The target is the E9imm peptide from Actinomycetes.

Target sequence: MLDITRAELIELVRRVMAADEDTDTYLQLLDTRTPHPAIADLIFHPPIELRDASAEQIVDAALSYRPIVL

Starting antibody Fv, numbered sequentially along each chain: VH: EVQLLESGGGLVQPGGSLRLSCAASGFTFSYQDMSWVRQAPGKGLEWVSAIYGNGGSTYYADSVKGRFTISRDNSKNTLYLQMNSLRAEDTAVYYCAKGYRPSYGFKFWGQGTLVTVSS VL: DIQMTQSPSSLSASVGDRVTITCRASQSIDYYLNWYQQKPGKAPKLLIYAADKLRSGVPSRFSGSGSGTDFTLTISSLQPEDFATYYCQQGYNNSYTFGQGTKVEIK

This is the structural model for those sequences.
Amino acid sequence: MLDITRAELIELVRRVMAADEDTDTYLQLLDTRTPHPAIADLIFHPPIELRDASAEQIVDAALSYRPIVL
Amino acid sequence: EVQLLESGGGLVQPGGSLRLSCAASGFTFSYQDMSWVRQAPGKGLEWVSAIYGNGGSTYYADSVKGRFTISRDNSKNTLYLQMNSLRAEDTAVYYCAKGYRPSYGFKFWGQGTLVTVSS
Amino acid sequence: DIQMTQSPSSLSASVGDRVTITCRASQSIDYYLNWYQQKPGKAPKLLIYAADKLRSGVPSRFSGSGSGTDFTLTISSLQPEDFATYYCQQGYNNSYTFGQGTKVEIK
Repeated sequence: MLDITRAELIELVRRVMAADEDTDTYLQLLDTRTPHPAIADLIFHPPIELRDASAEQIVDAALSYRPIVL
Repeated sequence: EVQLLESGGGLVQPGGSLRLSCAASGFTFSYQDMSWVRQAPGKGLEWVSAIYGNGGSTYYADSVKGRFTISRDNSKNTLYLQMNSLRAEDTAVYYCAKGYRPSYGFKFWGQGTLVTVSS
Repeated sequence: DIQMTQSPSSLSASVGDRVTITCRASQSIDYYLNWYQQKPGKAPKLLIYAADKLRSGVPSRFSGSGSGTDFTLTISSLQPEDFATYYCQQGYNNSYTFGQGTKVEIK
């Protein structure tokens, strides 16, 4: 995993959340730098426990994600 | 660049069925919610249906619930609208549309495909 | 579905006039209100998102205001190219309903 700070991830999420701009590169970066399988869904359609979550809370959820191993 | 291209419109009798497609390119399709929006000739815009990027959740206007089904195939970058039990009031140009963030409106629109429901 | 009601349905104005269009939601939509311009034969163009945020490349004579249920689009000095129909649209929930439209005609 490439070296990226929590603060940098938070800024990427803030950009995705804030403006009508092309955020595809930011989402790709978030997708590759966190274990979460669906980062766009987490940001745009968060589960109820993350409703109104800050960018910090979204990043921490993305970083702490644990896939179900079968 | 973002491109959206609708197809599958045509003339159909009341009670008939039609499937629309929207071919998408220039962005990561699975990141983006997609919507269908229609406009009857000389009338205003009507949102028809939306689908989540990869979540499978779907939403419909009351006017089409139970008759229309939105779907997507992310491996083919294609959005679909299956329209059943068509009525004269479904006659419209149908657009596929998206924005960068779902709640902030639709920045990108296709050229539209005409559906005519007439005896 | 959240109902969106625009007023007026149409208006006529002269170049240079200040034009105001209102949009009312049937329930609170917070600030999730978008404005579009549509010219005949063209797809709609997004002007304003999140009630008051101007899309890049849209002239600064366009502005939006409001929150909750009542929203306003203002054109501070109407230009000949502003002849169009304007739509509001809510982005609050997953049923992105439009207003019925306001046709702006230039005298």

The structures and effects on binding described here were all computed rather than measured, and reflect how a structure prediction model judged each interface.

The first trial, light Y49F, was predicted to be harmful. This framework tyrosine had rested against target D20, whereas the phenylalanine lay against target F44 in a different binding pose. Removing the hydroxyl may have made the ring a poorer neighbour for an acidic loop. The starting design was kept.

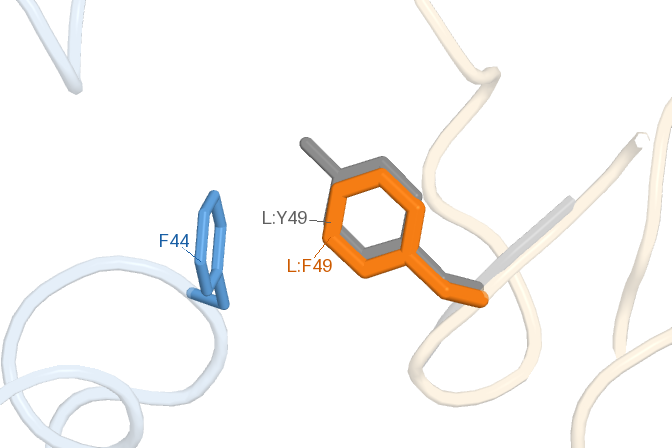
Light Y49F near target F44, with the old binder laid onto the new pose, the old side chain gray, the new one orange and target residues blue. Throughout, dashed lines are the polar contacts of just the one model drawn; the text counts only contacts that most of the models share.

Trial 2 combined heavy S30R, G53A and N54S, and predicted binding was stronger. In CDR-H1, heavy R30 formed a salt bridge with target D31, where serine had made no lasting contact. In CDR-H2, previously only grazing target D41, heavy A53 and S54 hydrogen-bonded to it through their backbones, and the serine side chain joined in. Positive charge and hydrogen-bond donors both suit carboxylates, though no single change could be credited. All three were carried forward.

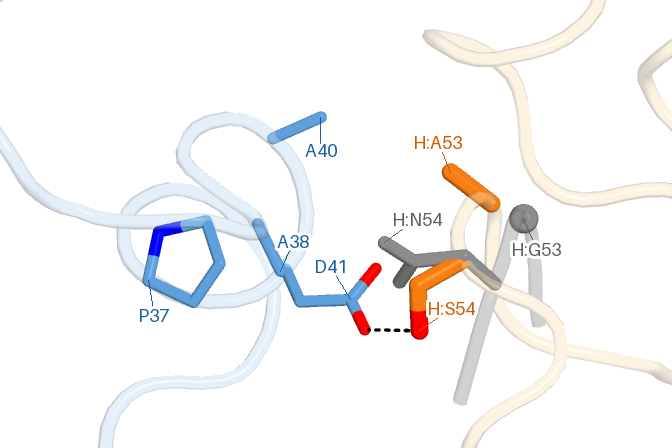
Heavy N54S and G53A beside target P37, A38, A40 and D41.

Heavy T28L and Y100R, in trial 3, were expected to enhance affinity. Heavy L28 kept the backbone hydrogen bond to target D24, trading threonine's side-chain bond for packing against target D24 and Q28. In CDR-H3, heavy R100 lay along target A19, E21 and D22 and added a hydrogen bond to the E21 backbone. Arginine plausibly suited this acidic loop, although the changes were not separated. Both joined the best design so far.

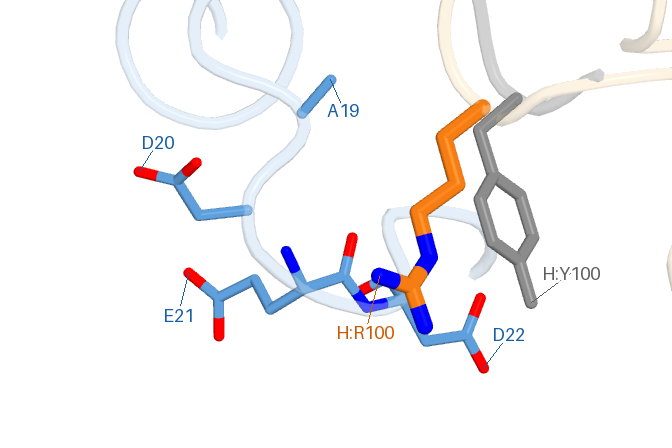
Heavy Y100R with target A19, D20, E21 and D22.

With heavy L28E, D33N and Y52R in trial 4, the modelled interaction got much weaker. No reliable pose emerged, so new contacts could not be read. The changes put a negative charge where leucine had touched target D24, and replaced heavy D33 and Y52, which had both packed against target H45. Either disturbance could have contributed.

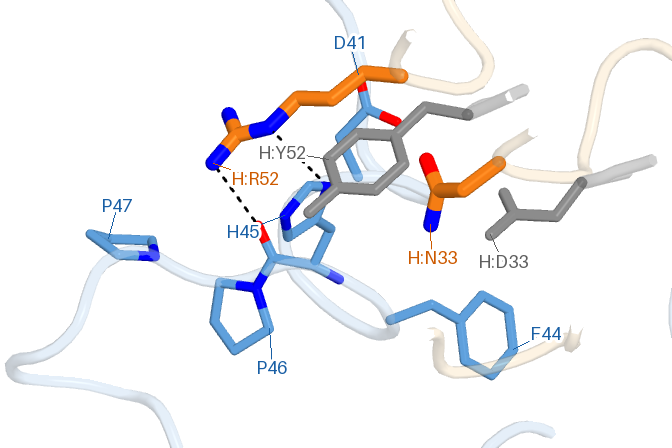
Heavy Y52R and D33N with target D41, F44, H45, P46 and P47.

Trial 5 made the reversions heavy R30S and R100Y, and predicted binding was far weaker. The model could not place the antibody with confidence. The arginines had supplied the salt bridge to target D31 and the bond to the target E21 backbone, and losing both probably left the binder poorly matched to this negative surface.

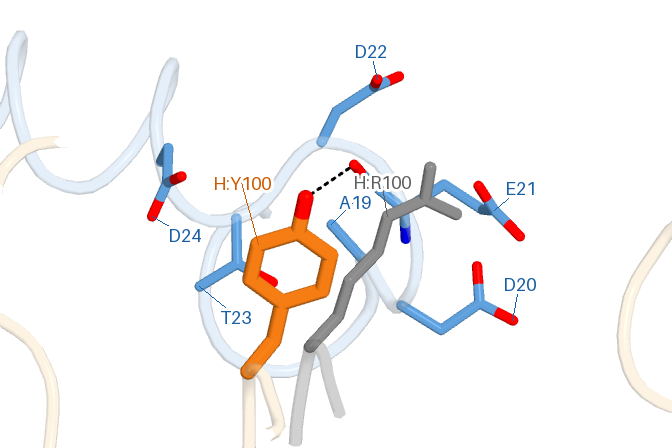
Heavy R100Y with the target stretch from A19 to D24.

Trial 6 applied light Y49F to the best design so far, and it was expected to reduce affinity. By now the tyrosine was hydrogen-bonding to target D20. Phenylalanine, lacking the hydroxyl, held no consistent contact, and heavy R100 also lost its bond to the target E21 backbone. Together with trial 1, this suggested that the hydroxyl mattered.

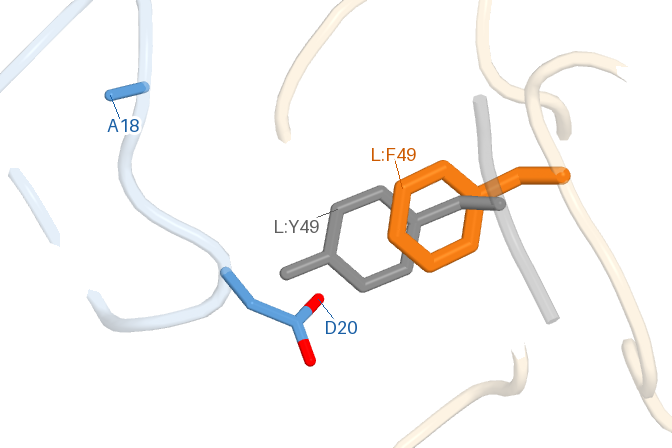
Light Y49F near target A18 and D20.

Heavy R100I, in trial 7, was predicted to be harmful. Of arginine's contacts with target A19, E21 and D22, isoleucine kept only packing against E21, and heavy S54 lost its backbone bond to target D41. A short, uncharged branch with no donor seemed a poor match for the acidic loop, so arginine stayed.

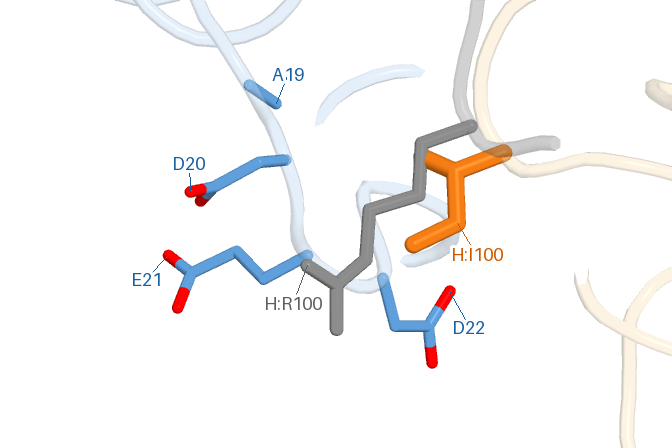
Heavy R100I with target A19, D20, E21 and D22.

In trial 8, heavy Q32H made the modelled interaction stronger. This CDR-H1 position hydrogen-bonded to target D24 both before and after. Neighbouring heavy Y31 regained packing against target A40, but other contacts went, including the bond from heavy R100 to the target E21 backbone. The stiffer histidine may have steadied CDR-H1, but the contacts did not clearly explain the gain. It became part of the best design so far, in which heavy R100 bonded to the target D20 backbone.

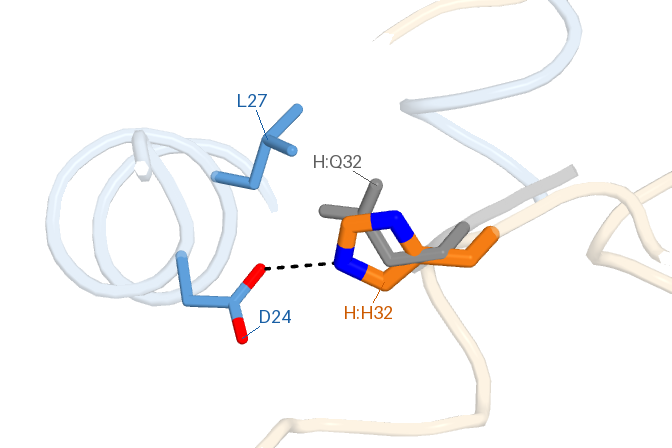
Heavy Q32H beside target D24 and L27.

Trial 9 paired heavy D33Y with Y52R and was expected to reduce affinity sharply. Both original residues had hydrogen-bonded to target H45. Their replacements still packed against it, but neither made that bond, and heavy R100 lost its bond to the target D20 backbone. Bulk around the histidine apparently could not substitute for well-placed polar groups.

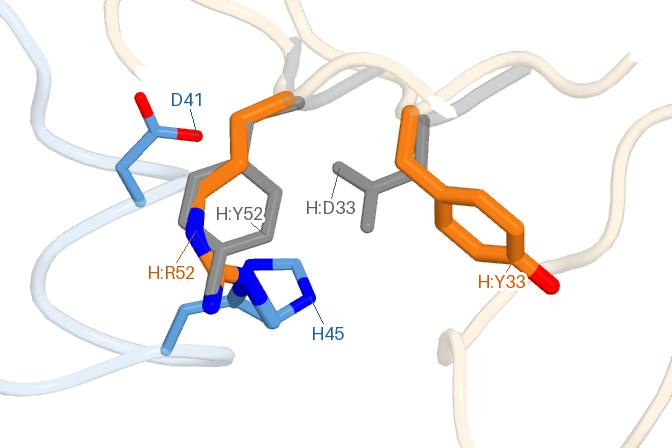
Heavy Y52R and D33Y with target D41 and H45.

Predicted binding was weaker with heavy D33Q in trial 10. The aspartate had sat close to target D41, a like charge, so a neutral residue might have seemed attractive. Glutamine removed that repulsion and kept a hydrogen bond to target H45, but no longer packed against it, and heavy Y31 lost contact with target A40. The short aspartate's fit against the histidine may have outweighed its electrostatic cost.

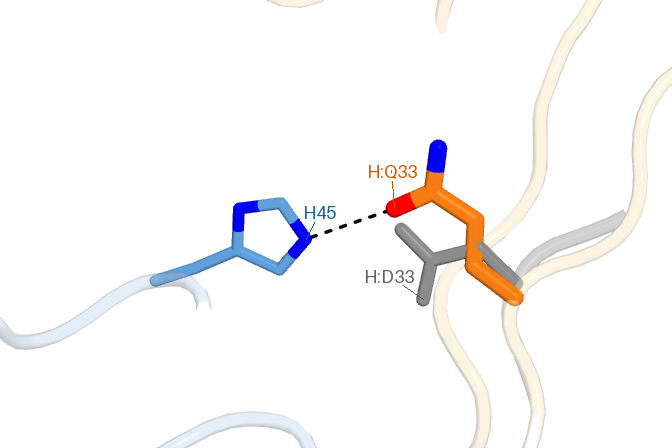
Heavy D33Q beside target H45.

Trial 11, heavy R100K with P102Y, weakened the modelled interaction. Lysine kept the positive charge but left target D20 and E21 for F44, giving up the bond to the D20 backbone. Heavy P102 had nestled against target F44 and H45, whereas tyrosine found no stable partner. Arginine's broad hydrogen-bonding tip and proline's compact, rigid ring could each have been missed.

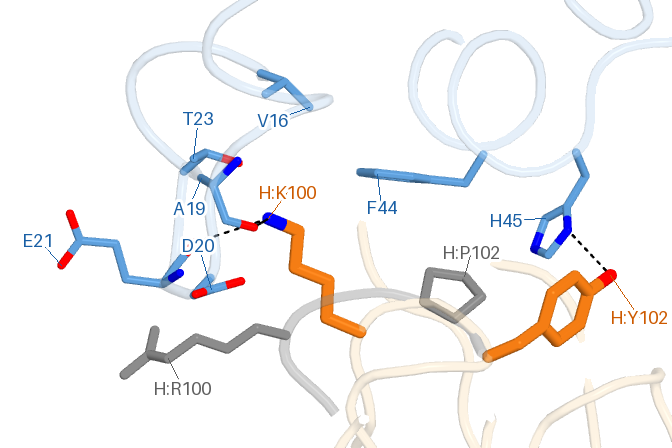
Heavy R100K and P102Y with target residues including D20, E21, F44 and H45.

Heavy L28T, R30T and R100Y, in trial 12, were together predicted to be harmful. Heavy T28 restored a side-chain hydrogen bond to target D24 but did not pack against Q28. Heavy T30 lost the salt bridge to target D31, and heavy Y100 lay along target D20 to D22 without the backbone bond. As in trial 5, removing both arginines was a likely contributor.

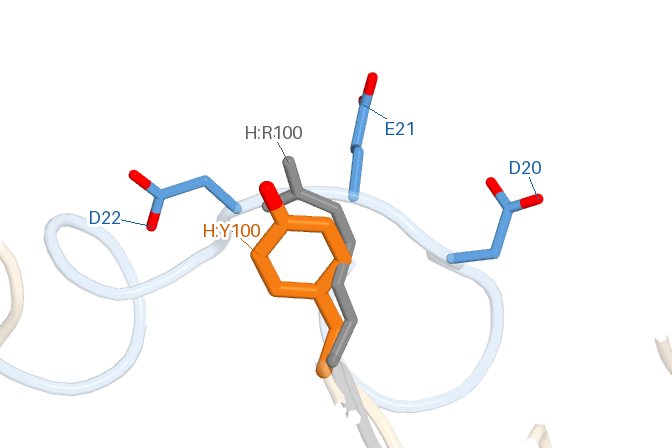
Heavy R100Y with target D20, E21 and D22.

For trial 13, heavy F27I, R30K and D33G, predicted binding was much weaker. Heavy position 27 only brushed target D24 with either residue, and heavy K30 preserved the salt bridge to target D31. Heavy G33, with no side chain, lost hold of target H45, while heavy R100 and light Y49 lost their bonds to target D20. Glycine was the most obvious suspect, though it was never tested alone.

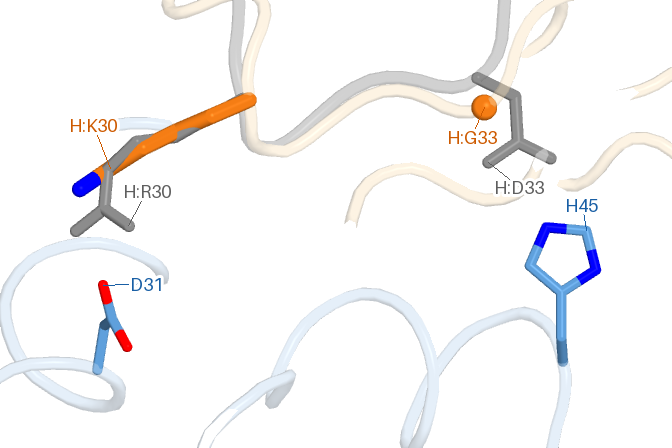
Heavy R30K and D33G with target D31 and H45.

Trial 14 introduced heavy R30N, Y31W and Y52H, which were expected to reduce affinity greatly. No dependable pose was found. The changes removed the charge facing target D31, enlarged the ring lying against target L27, Q28 and A40, and replaced a tyrosine bonded to target H45. Their separate effects could not be told apart.

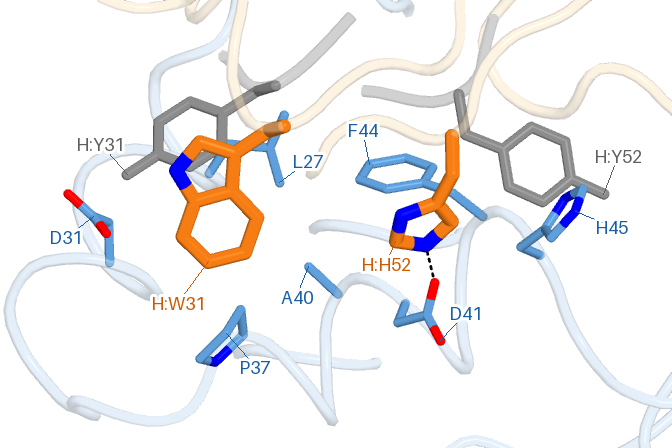
Heavy Y31W and Y52H with target residues including L27, D31, A40, D41 and H45.

The modelled interaction got far weaker with heavy Y31I in trial 15. Tyrosine had packed against target L27, Q28, D31 and A40 and hydrogen-bonded to D31. Isoleucine lost both that bond and the reach to A40. Heavy L28 also came away from target D24, and heavy R100 lost its bond to the target D20 backbone, suggesting that the tyrosine had helped seat the wider interface.

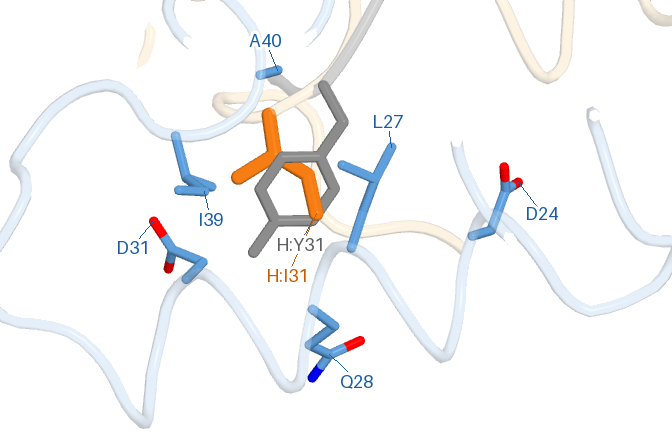
Heavy Y31I with target D24, L27, Q28, D31, I39 and A40.

Heavy Y31F, in trial 16, was predicted to be harmless, leaving binding about the same. Phenylalanine gave up the hydrogen bond to target D31 but kept the packing against target L27, Q28, D31 and A40. Set beside the isoleucine result, this implied that the flat aromatic ring mattered more than its hydroxyl. With no gain, the tyrosine was retained.

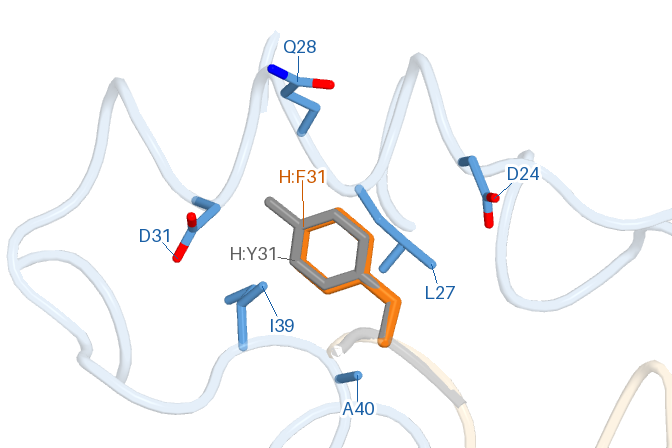
Heavy Y31F with target D24, L27, Q28, D31, I39 and A40.

The best design overall came from trial 8 and carried heavy T28L, S30R, Q32H, G53A, N54S and Y100R. Its interface was modelled with confidence, and its predicted binding was far stronger than that of the starting design.

Final design: VH: EVQLLESGGGLVQPGGSLRLSCAASGFLFRYHDMSWVRQAPGKGLEWVSAIYASGGSTYYADSVKGRFTISRDNSKNTLYLQMNSLRAEDTAVYYCAKGRRPSYGFKFWGQGTLVTVSS VL: DIQMTQSPSSLSASVGDRVTITCRASQSIDYYLNWYQQKPGKAPKLLIYAADKLRSGVPSRFSGSGSGTDFTLTISSLQPEDFATYYCQQGYNNSYTFGQGTKVEIK

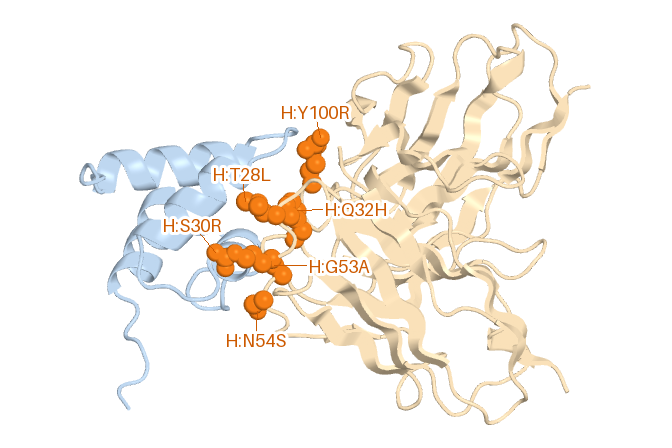
The whole final complex, with the target pale blue, the binder pale orange and side chains that differ from the start as orange spheres.

Against this acidic target, the predictions favored positive charges and hydrogen-bond donors arranged around an aromatic anchor. That anchor was heavy 31, where tyrosine or phenylalanine spanned target L27, Q28, D31 and A40. Beside it, they favored histidine at heavy 32 facing target D24 and, as parts of combined changes, leucine at heavy 28 and arginine at heavy 30 facing target D31.

Target D41 was well served by the small heavy A53 and S54, and target H45 by heavy D33 and Y52. The target loop from A19 to D22 favored arginine at heavy 100 and a hydroxyl-bearing tyrosine at light 49. Heavy R101, never varied, held target M17 and F44, with heavy P102 against target F44 and H45.

The predictions argued against isoleucine at heavy 31 or 100, phenylalanine at light 49, and removing the arginines at heavy 30 and 100 together. Every design that replaced heavy D33 or Y52 also had weaker predicted binding, so even a nearby like charge was not reason enough to disturb the contacts with target H45.